# A nanobody against a Streptomyces ABM domain-containing protein

The nanobody covered a patch of helices, strand edges and loop on an ABM domain-containing protein from an unclassified Streptomyces. All structures and binding outcomes here were computed, and none was checked by experiment.

Target sequence: MALAGGNRKTLGFSYSTTWEVHVPVLILFRWKGDPDQLIAAYDKELRHPSPREQPRRISHTCAKTRDGMVVVDVWESEEDFRAMMENPAFQQNLREAGTPKPDSVEVLPVHASIP

Starting nanobody: QVQLVESGGGLVQAGGSLRLSCAASGNIAPIYTVGWYRQTPGSQRELVATIFLVKNYNAGNTNYVDSVKGRFTISGDNAKNTVYLQMSSLKPEDTAVYYCNLKDLLGGDPDDYDYWGQGTQVTVSS

In silico complex, binder last:
């Protein structure tokens, strides 16, 4: 049985079928560019935090790569990630920080997580 | 900059179907929301449907206003940078100019966050 939150129990009932799957998602953000400059921009963004807008983010990890920077987020669900991305306060913080746009984003269901 | 071009509007009899397309071009962010809105003269634009999209990922969450649920379907084709609104069981009250909207969810200039197309007319005759 697929688990559904909000508008589902065990059966689908929508004309436009929406399946709510409450599994954590891993979001992989990648930037290409000068790694030191990207890390500096990342550090500047930390000084503009919106901690209250991120209660459903399980983890956030940032690492320098050979040709850029990578951020890995794990969120309680894709719905929680989308809600944060669409939050006007979060959007305003991104604009104020001047964060470079990532070159790619992947959204992946979490298969396993070991603390 | 992102540019949006709507197409697929026209005249259709009640009970008929149309498919609107919103083709996006330019520097599109990896995460964005596309919405279809509609407007009649003298009224504010009304949200119709939204889809949350991640570039190179074909599934996205959709939402609909109650008046179109079960009749309209929003979908995306990331390979073509195009979003569709499939409209079925059309009613005269669906007559409006339909606008495509794209919200860049990964930041940028406030003036470049929210993009609109020029609109396409849908007319449903009784």
């Amino acid at each position: 049985m697929a688990l559904a939150g909000g508008n589902r129990k065990t059966l689908g009932f929508s004309y436009s079928t929406t399946w709510e799957v409450h599994v954590p998602v891993l979001i992989l953000f990648r930037w290409k560019g000068d790694p030191d400059q990207l890390i500096a921009a990342y550090d500047k963004e930390l000084r503009h935090p919106s901690p209250r807008e991120q209660p459903r983010r399980i983890s956030h990890t940032c690492a320098k790569t050979r040709d850029g920077m990578v951020v890995v987020d794990v969120w309680e669900s894709e719905e929680d990630f989308r809600a944060m991305m669409e939050n006007p306060a979060f959007q305003q913080n991104l604009r104020e920080a001047g964060t470079p746009k990532p070159d790619s984003v992947e959204v992946l269901p979490v298969h396993a997580s070991i603390p | 900059q992102v540019q949006l071009v709507e197409s697929g509007g026209g005249l259709v009899q009640a009970g008929g179907s149309l498919r609107l397309s919103c083709a996006a071009s330019g520097n599109i962010a990896p995460i964005y929301t596309v919405g279809w809105y509609r407007q009649t003269p003298g009224s504010q634009r009304e949200l119709v449907a939204t889809i949350f999209l991640v570039k190179n990922y074909n599934a996205g969450n959709t939402n609909y206003v109650d008046s179109v649920k079960g009749r309209f379907t929003i979908s995306g084709d990331n390979a073509k940078n195009t979003v569709y609104l499939q409209m079925s069981s059309l009613k005269p009250e669906d007559t409006a100019v339909y606008y495509c909207n794209l919200k860049d969810l990964l930041g940028g200039d406030p003036d470049d966050y929210d993009y609109w197309g020029q609109g396409t007319q849908v007319t449903v005759s009784s």

Numbering ran sequentially along each chain, without an antibody scheme. Every mutant was made from the baseline, the best design up to that point, and compared with it.

## CDR3 and the neighboring loops

Binder L106 lay against target M85 and P102. With the edit L106F, binding was expected to increase. The ring kept both partners and reached target F29, W31, L94 and T99, probably filling a hydrophobic pocket more completely. This became the baseline.

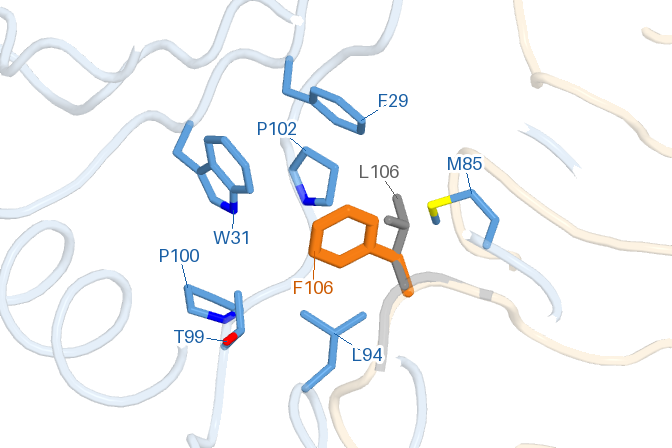
L106F beside target F29, W31, M85 and L94, with the old side chain gray, the new one orange and target residues blue. In every panel, a dashed line is a polar contact in that particular model; the discussion ignores those that don't recur across predictions.

Next came T33Y, Y57F, A59H and G107W. Binder Y57 touched target V107, while T33 grazed target E86, A59 grazed E78, and G107 skirted Q91, L94, R95 and K101. When these edits were modeled, the complex was greatly destabilized. No reliable placement emerged; three enlarged side chains may have crowded the interface.

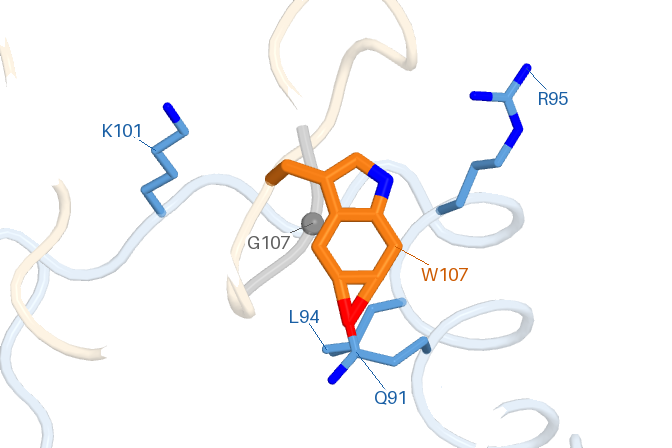
G107W with target Q91, L94, R95 and K101.

Another mutant combined I31A, T50S, Y57G and L105K. Binder I31 met target F81, M85 and V105, Y57 met V107, and L105 met M85 and Q91; T50 had no consistent partner. These edits probably left the nanobody binding far less tightly. Its position became uncertain, plausibly because so much hydrophobic surface was removed.

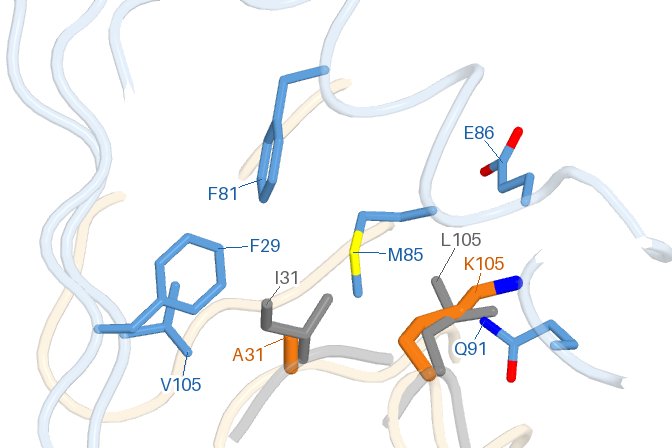
L105K and I31A with target F81, M85, Q91 and V105.

A29S, Y57K and F106W altered binder residues resting on target K101, on V107 and in the pocket, respectively. Predicted affinity improved, and all three were carried forward. Binder S29 stayed against target K101, and K57 only brushed V107. Binder W106 kept the pocket contacts and hydrogen-bonded to the backbone of target T99 and P100. That may have helped, though no edit was isolated.

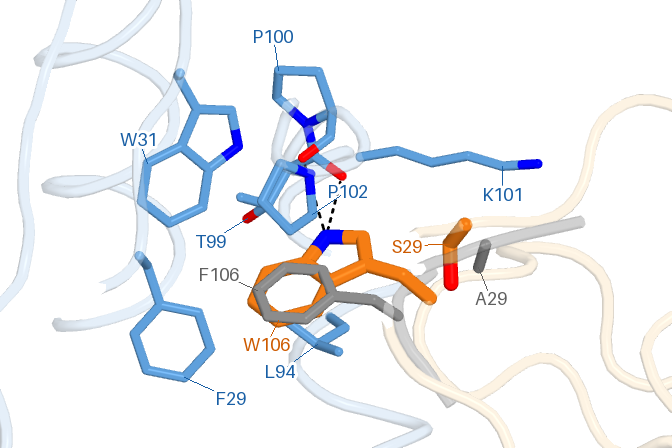
F106W and A29S with target W31, T99, P100 and K101.

P110V replaced a binder proline leaning on target R95. Binding was expected to stay about level, and the baseline stood. Valine made the same contact, suggesting that either small nonpolar residue sufficed.

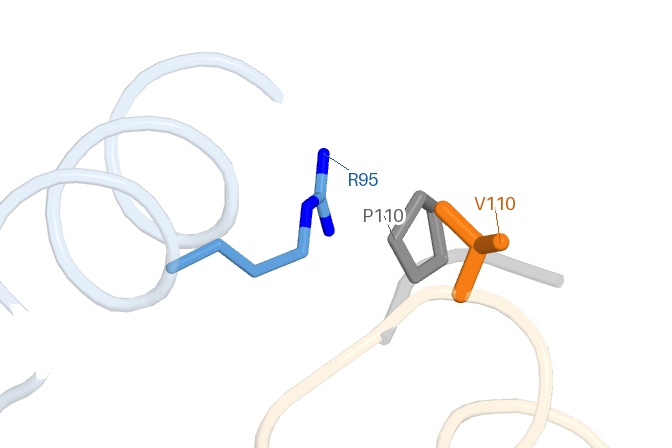
P110V with target R95.

## The pocket rim and the target strand

T33S, V54I and W106L came together. Binder T33 hydrogen-bonded to target E86, V54 touched target V105 and V107, and W106 occupied the pocket. The modeled complex was destabilized. Serine lost the hydrogen bond, isoleucine retained only target V107, and leucine reached just F29, M85 and P102. An underfilled pocket was one plausible cause.

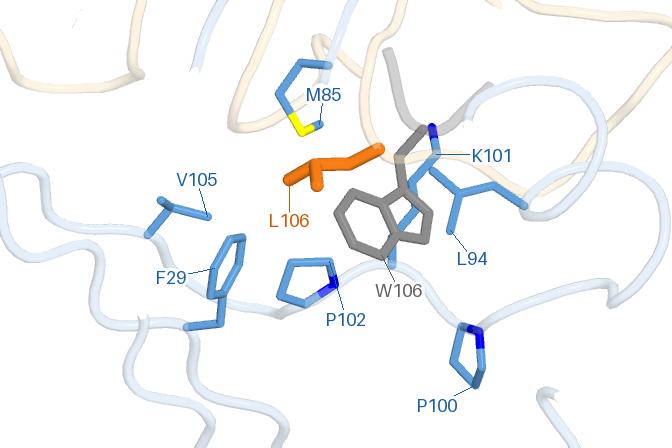
W106L with target F29, M85, L94 and P102.

The next edits were P30A, L105F, G108L and P110V. Binder P30 sat against target P102 and V105, L105 contacted M85, E86 and Q91, G108 grazed R95, and P110 rested on it. This mutant probably bound far less tightly, and could not be placed reliably. Since P110V alone had been tolerated, suspicion fell on the other edits.

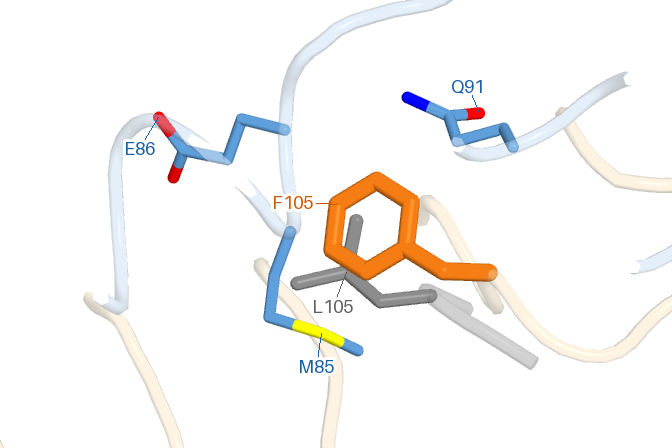
L105F with target M85, E86 and Q91.

V54I was then tried alone, at the binder valine touching target V105 and V107. Predicted affinity worsened. Isoleucine kept both partners, so the contacts did not explain the decline.

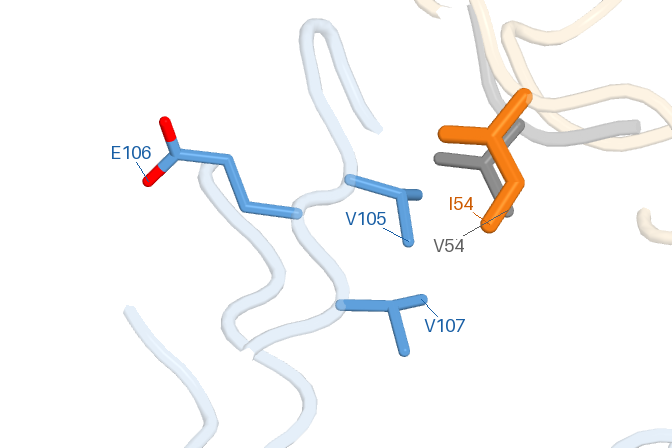
V54I with target V105, E106 and V107.

## CDR1, CDR2 and the helical face

I28W, T33E and F52Y followed. Binder I28 brushed target K101, T33 bonded to E86, and F52 lay across E78, F81, R82 and M85. Binding was expected to fall sharply. Binder W28 found no lasting partner, and Y52 kept only target R82. Binder E33 formed a salt bridge with target R82 but sat near the like-charged E86. Repulsion and lost packing may both have contributed.

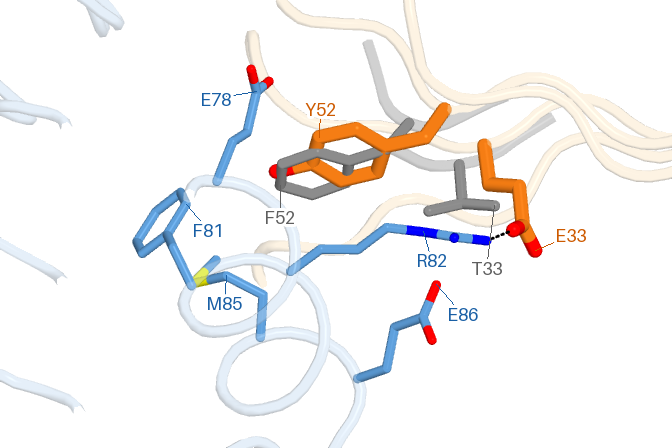
F52Y and T33E with target F81, R82, M85 and E86.

N27W, K57V, W106A and G108D were combined. Binder N27 made a backbone hydrogen bond with target K101, W106 filled the pocket, and K57 and G108 lightly touched target V107 and R95, respectively. In the model, the complex was severely destabilized. Binder W27 and D108 lay against target K101, V57 lost contact, and A106 reached only P102. Emptying the pocket was likely costly.

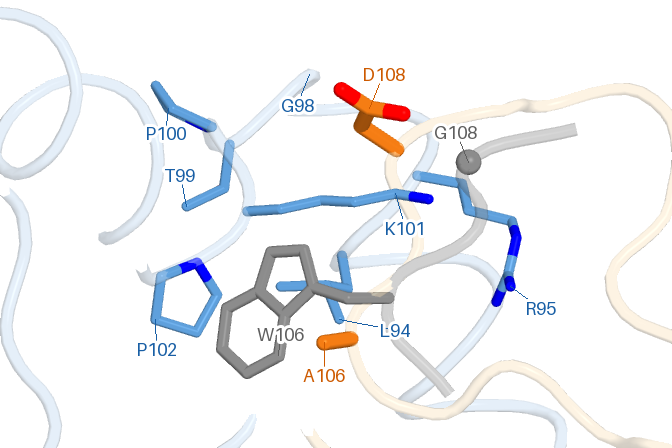
W106A and G108D with target L94, R95, K101 and P102.

S29D, P30V, F52Y and G108T changed binder residues touching, in turn, target K101, the P102 and V105 pair, the helix around F81, and the fringe of R95. They probably left binding far weaker. No dependable arrangement was found, so the cause stayed unclear, although F52Y had now appeared in two heavy predicted losses.

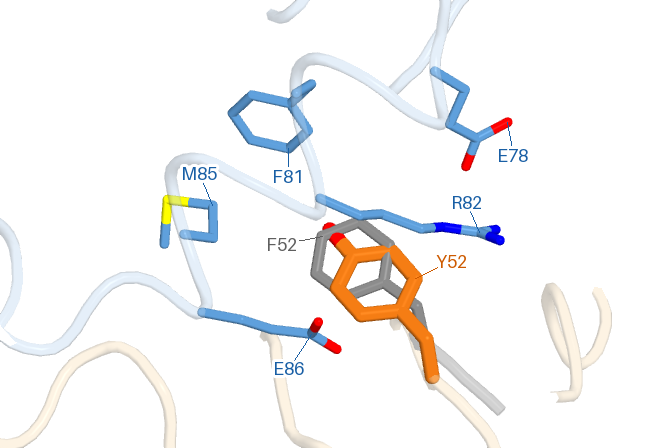
F52Y with target E78, F81, R82 and M85.

T33R replaced the binder threonine that hydrogen-bonded to target E86. Predicted affinity declined. Arginine formed a salt bridge with E86, but binder F52 lost target E78 and F81, and binder T50 lost its hydrogen bond to R82. The long side chain seemingly disturbed its neighbors more than the charge pair could repay.

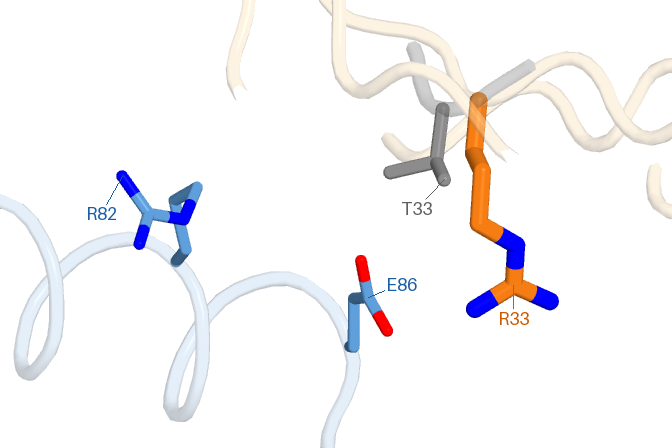
T33R with target R82 and E86.

I31D altered the binder isoleucine resting on target F81 and M85. Binding was expected to decrease. Aspartate touched target V105 instead, and binder F52 also lost M85. A carboxylate probably suited this greasy patch poorly, since burying a charge costs it its surrounding water.

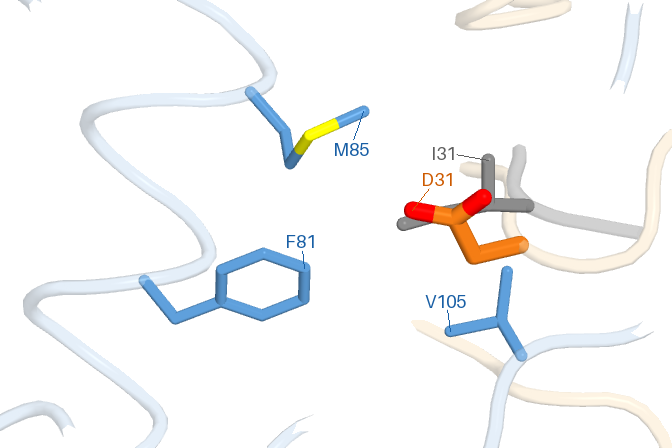
I31D with target F81, M85 and V105.

I28W, I31Y, T50Q and F52W came next. Binder I28 skimmed target K101, T50 bonded to R82, and I31 and F52 shared F81 and M85. When modeled, the complex was strongly destabilized. Binder Y31 and W52 gained hydrogen bonds to target E78 and E86, respectively, but both left M85. Binder Q50 lost contact, and W28 remained peripheral. The larger residues perhaps fitted the helix poorly.

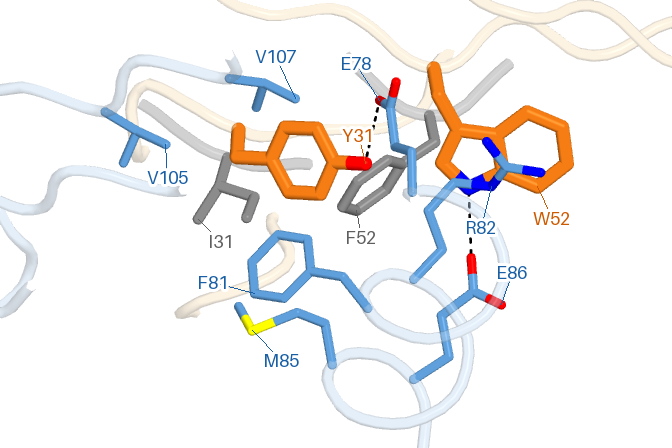
I31Y and F52W with target E78, F81, M85 and E86.

I28W was also combined with F52D and L105S. Binder I28 bordered target K101, F52 covered the helix, and L105 lay on M85 and E86. The mutant probably bound much less tightly. Binder W28 again only brushed target K101, D52 retained just R82, and S105 kept only the backbone hydrogen bond to Q91. Lost hydrophobic cover over target M85 was a likely contributor.

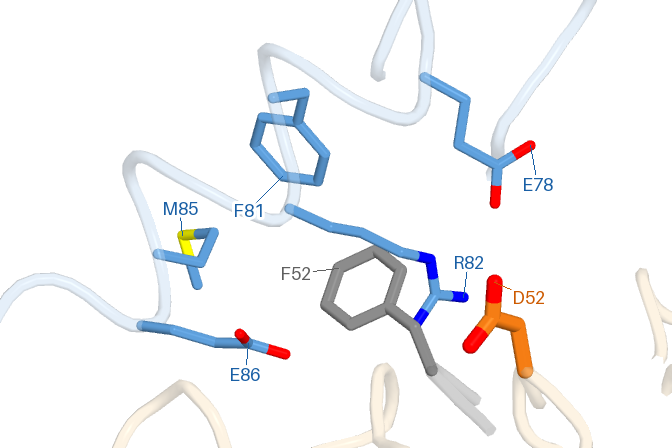
F52D with target F81, R82, M85 and E86.

## CDR2 and CDR3 across the site

V54I, N58P, D104E and W106F formed another mutant. Binder V54 touched target V105 and V107, N58 had no regular partner, D104 paired with K101, and W106 sat in the pocket. Predicted affinity improved, and all four edits were kept. Binder E104 preserved the salt bridge, F106 filled the pocket without tryptophan's hydrogen bonds, I54 retained target V105, and P58 stayed clear of the target. Binder K57 now rested on target V107, and L105 on Q91. No single edit could be credited, and V54I alone had been unfavorable.

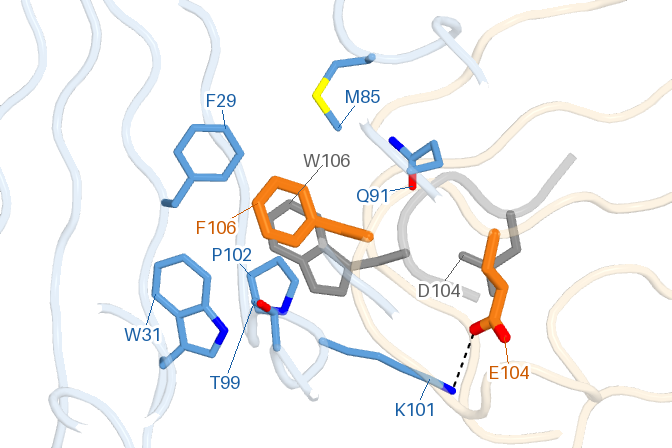
W106F and D104E with target F29, W31, M85 and K101.

## The whole interface

That mutant was the best overall, with a confidently modeled interface and far better predicted binding than the start. It carried A29S, V54I, Y57K, N58P, D104E and L106F.

Final nanobody: QVQLVESGGGLVQAGGSLRLSCAASGNISPIYTVGWYRQTPGSQRELVATIFLIKNKPAGNTNYVDSVKGRFTISGDNAKNTVYLQMSSLKPEDTAVYYCNLKELFGGDPDDYDYWGQGTQVTVSS

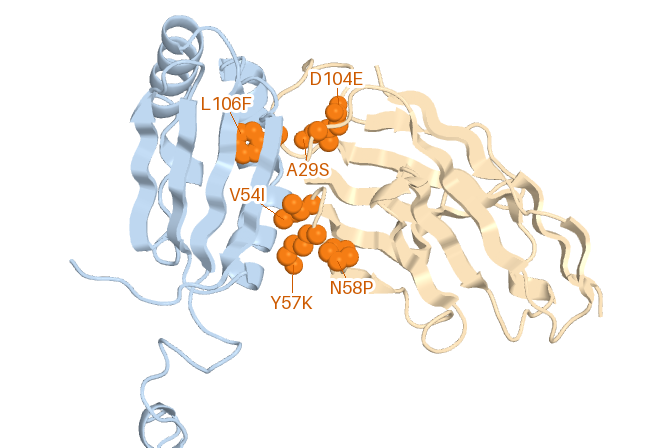
The final complex, with the target pale blue, the binder pale orange and side chains differing from the start as orange spheres.

The predictions favored an aromatic residue at binder 106, filling the pocket of target F29, W31, M85, L94, T99 and P102. Phenylalanine beat leucine directly; its order with tryptophan remained unresolved. Around target F81, M85 and V105, they favored keeping the binder's hydrophobic P30, I31, F52 and L105, though only I31 was edited alone.

At the edges, the best model placed a binder acid at 104 against target K101, lysine at 57 against E78, and N61 against R82. Proline or valine served at binder 110, and threonine fared best at 33. The predictions argued against a small residue at binder 106, aspartate at 31, arginine at 33, and trading hydrophobic packing for new polar contacts.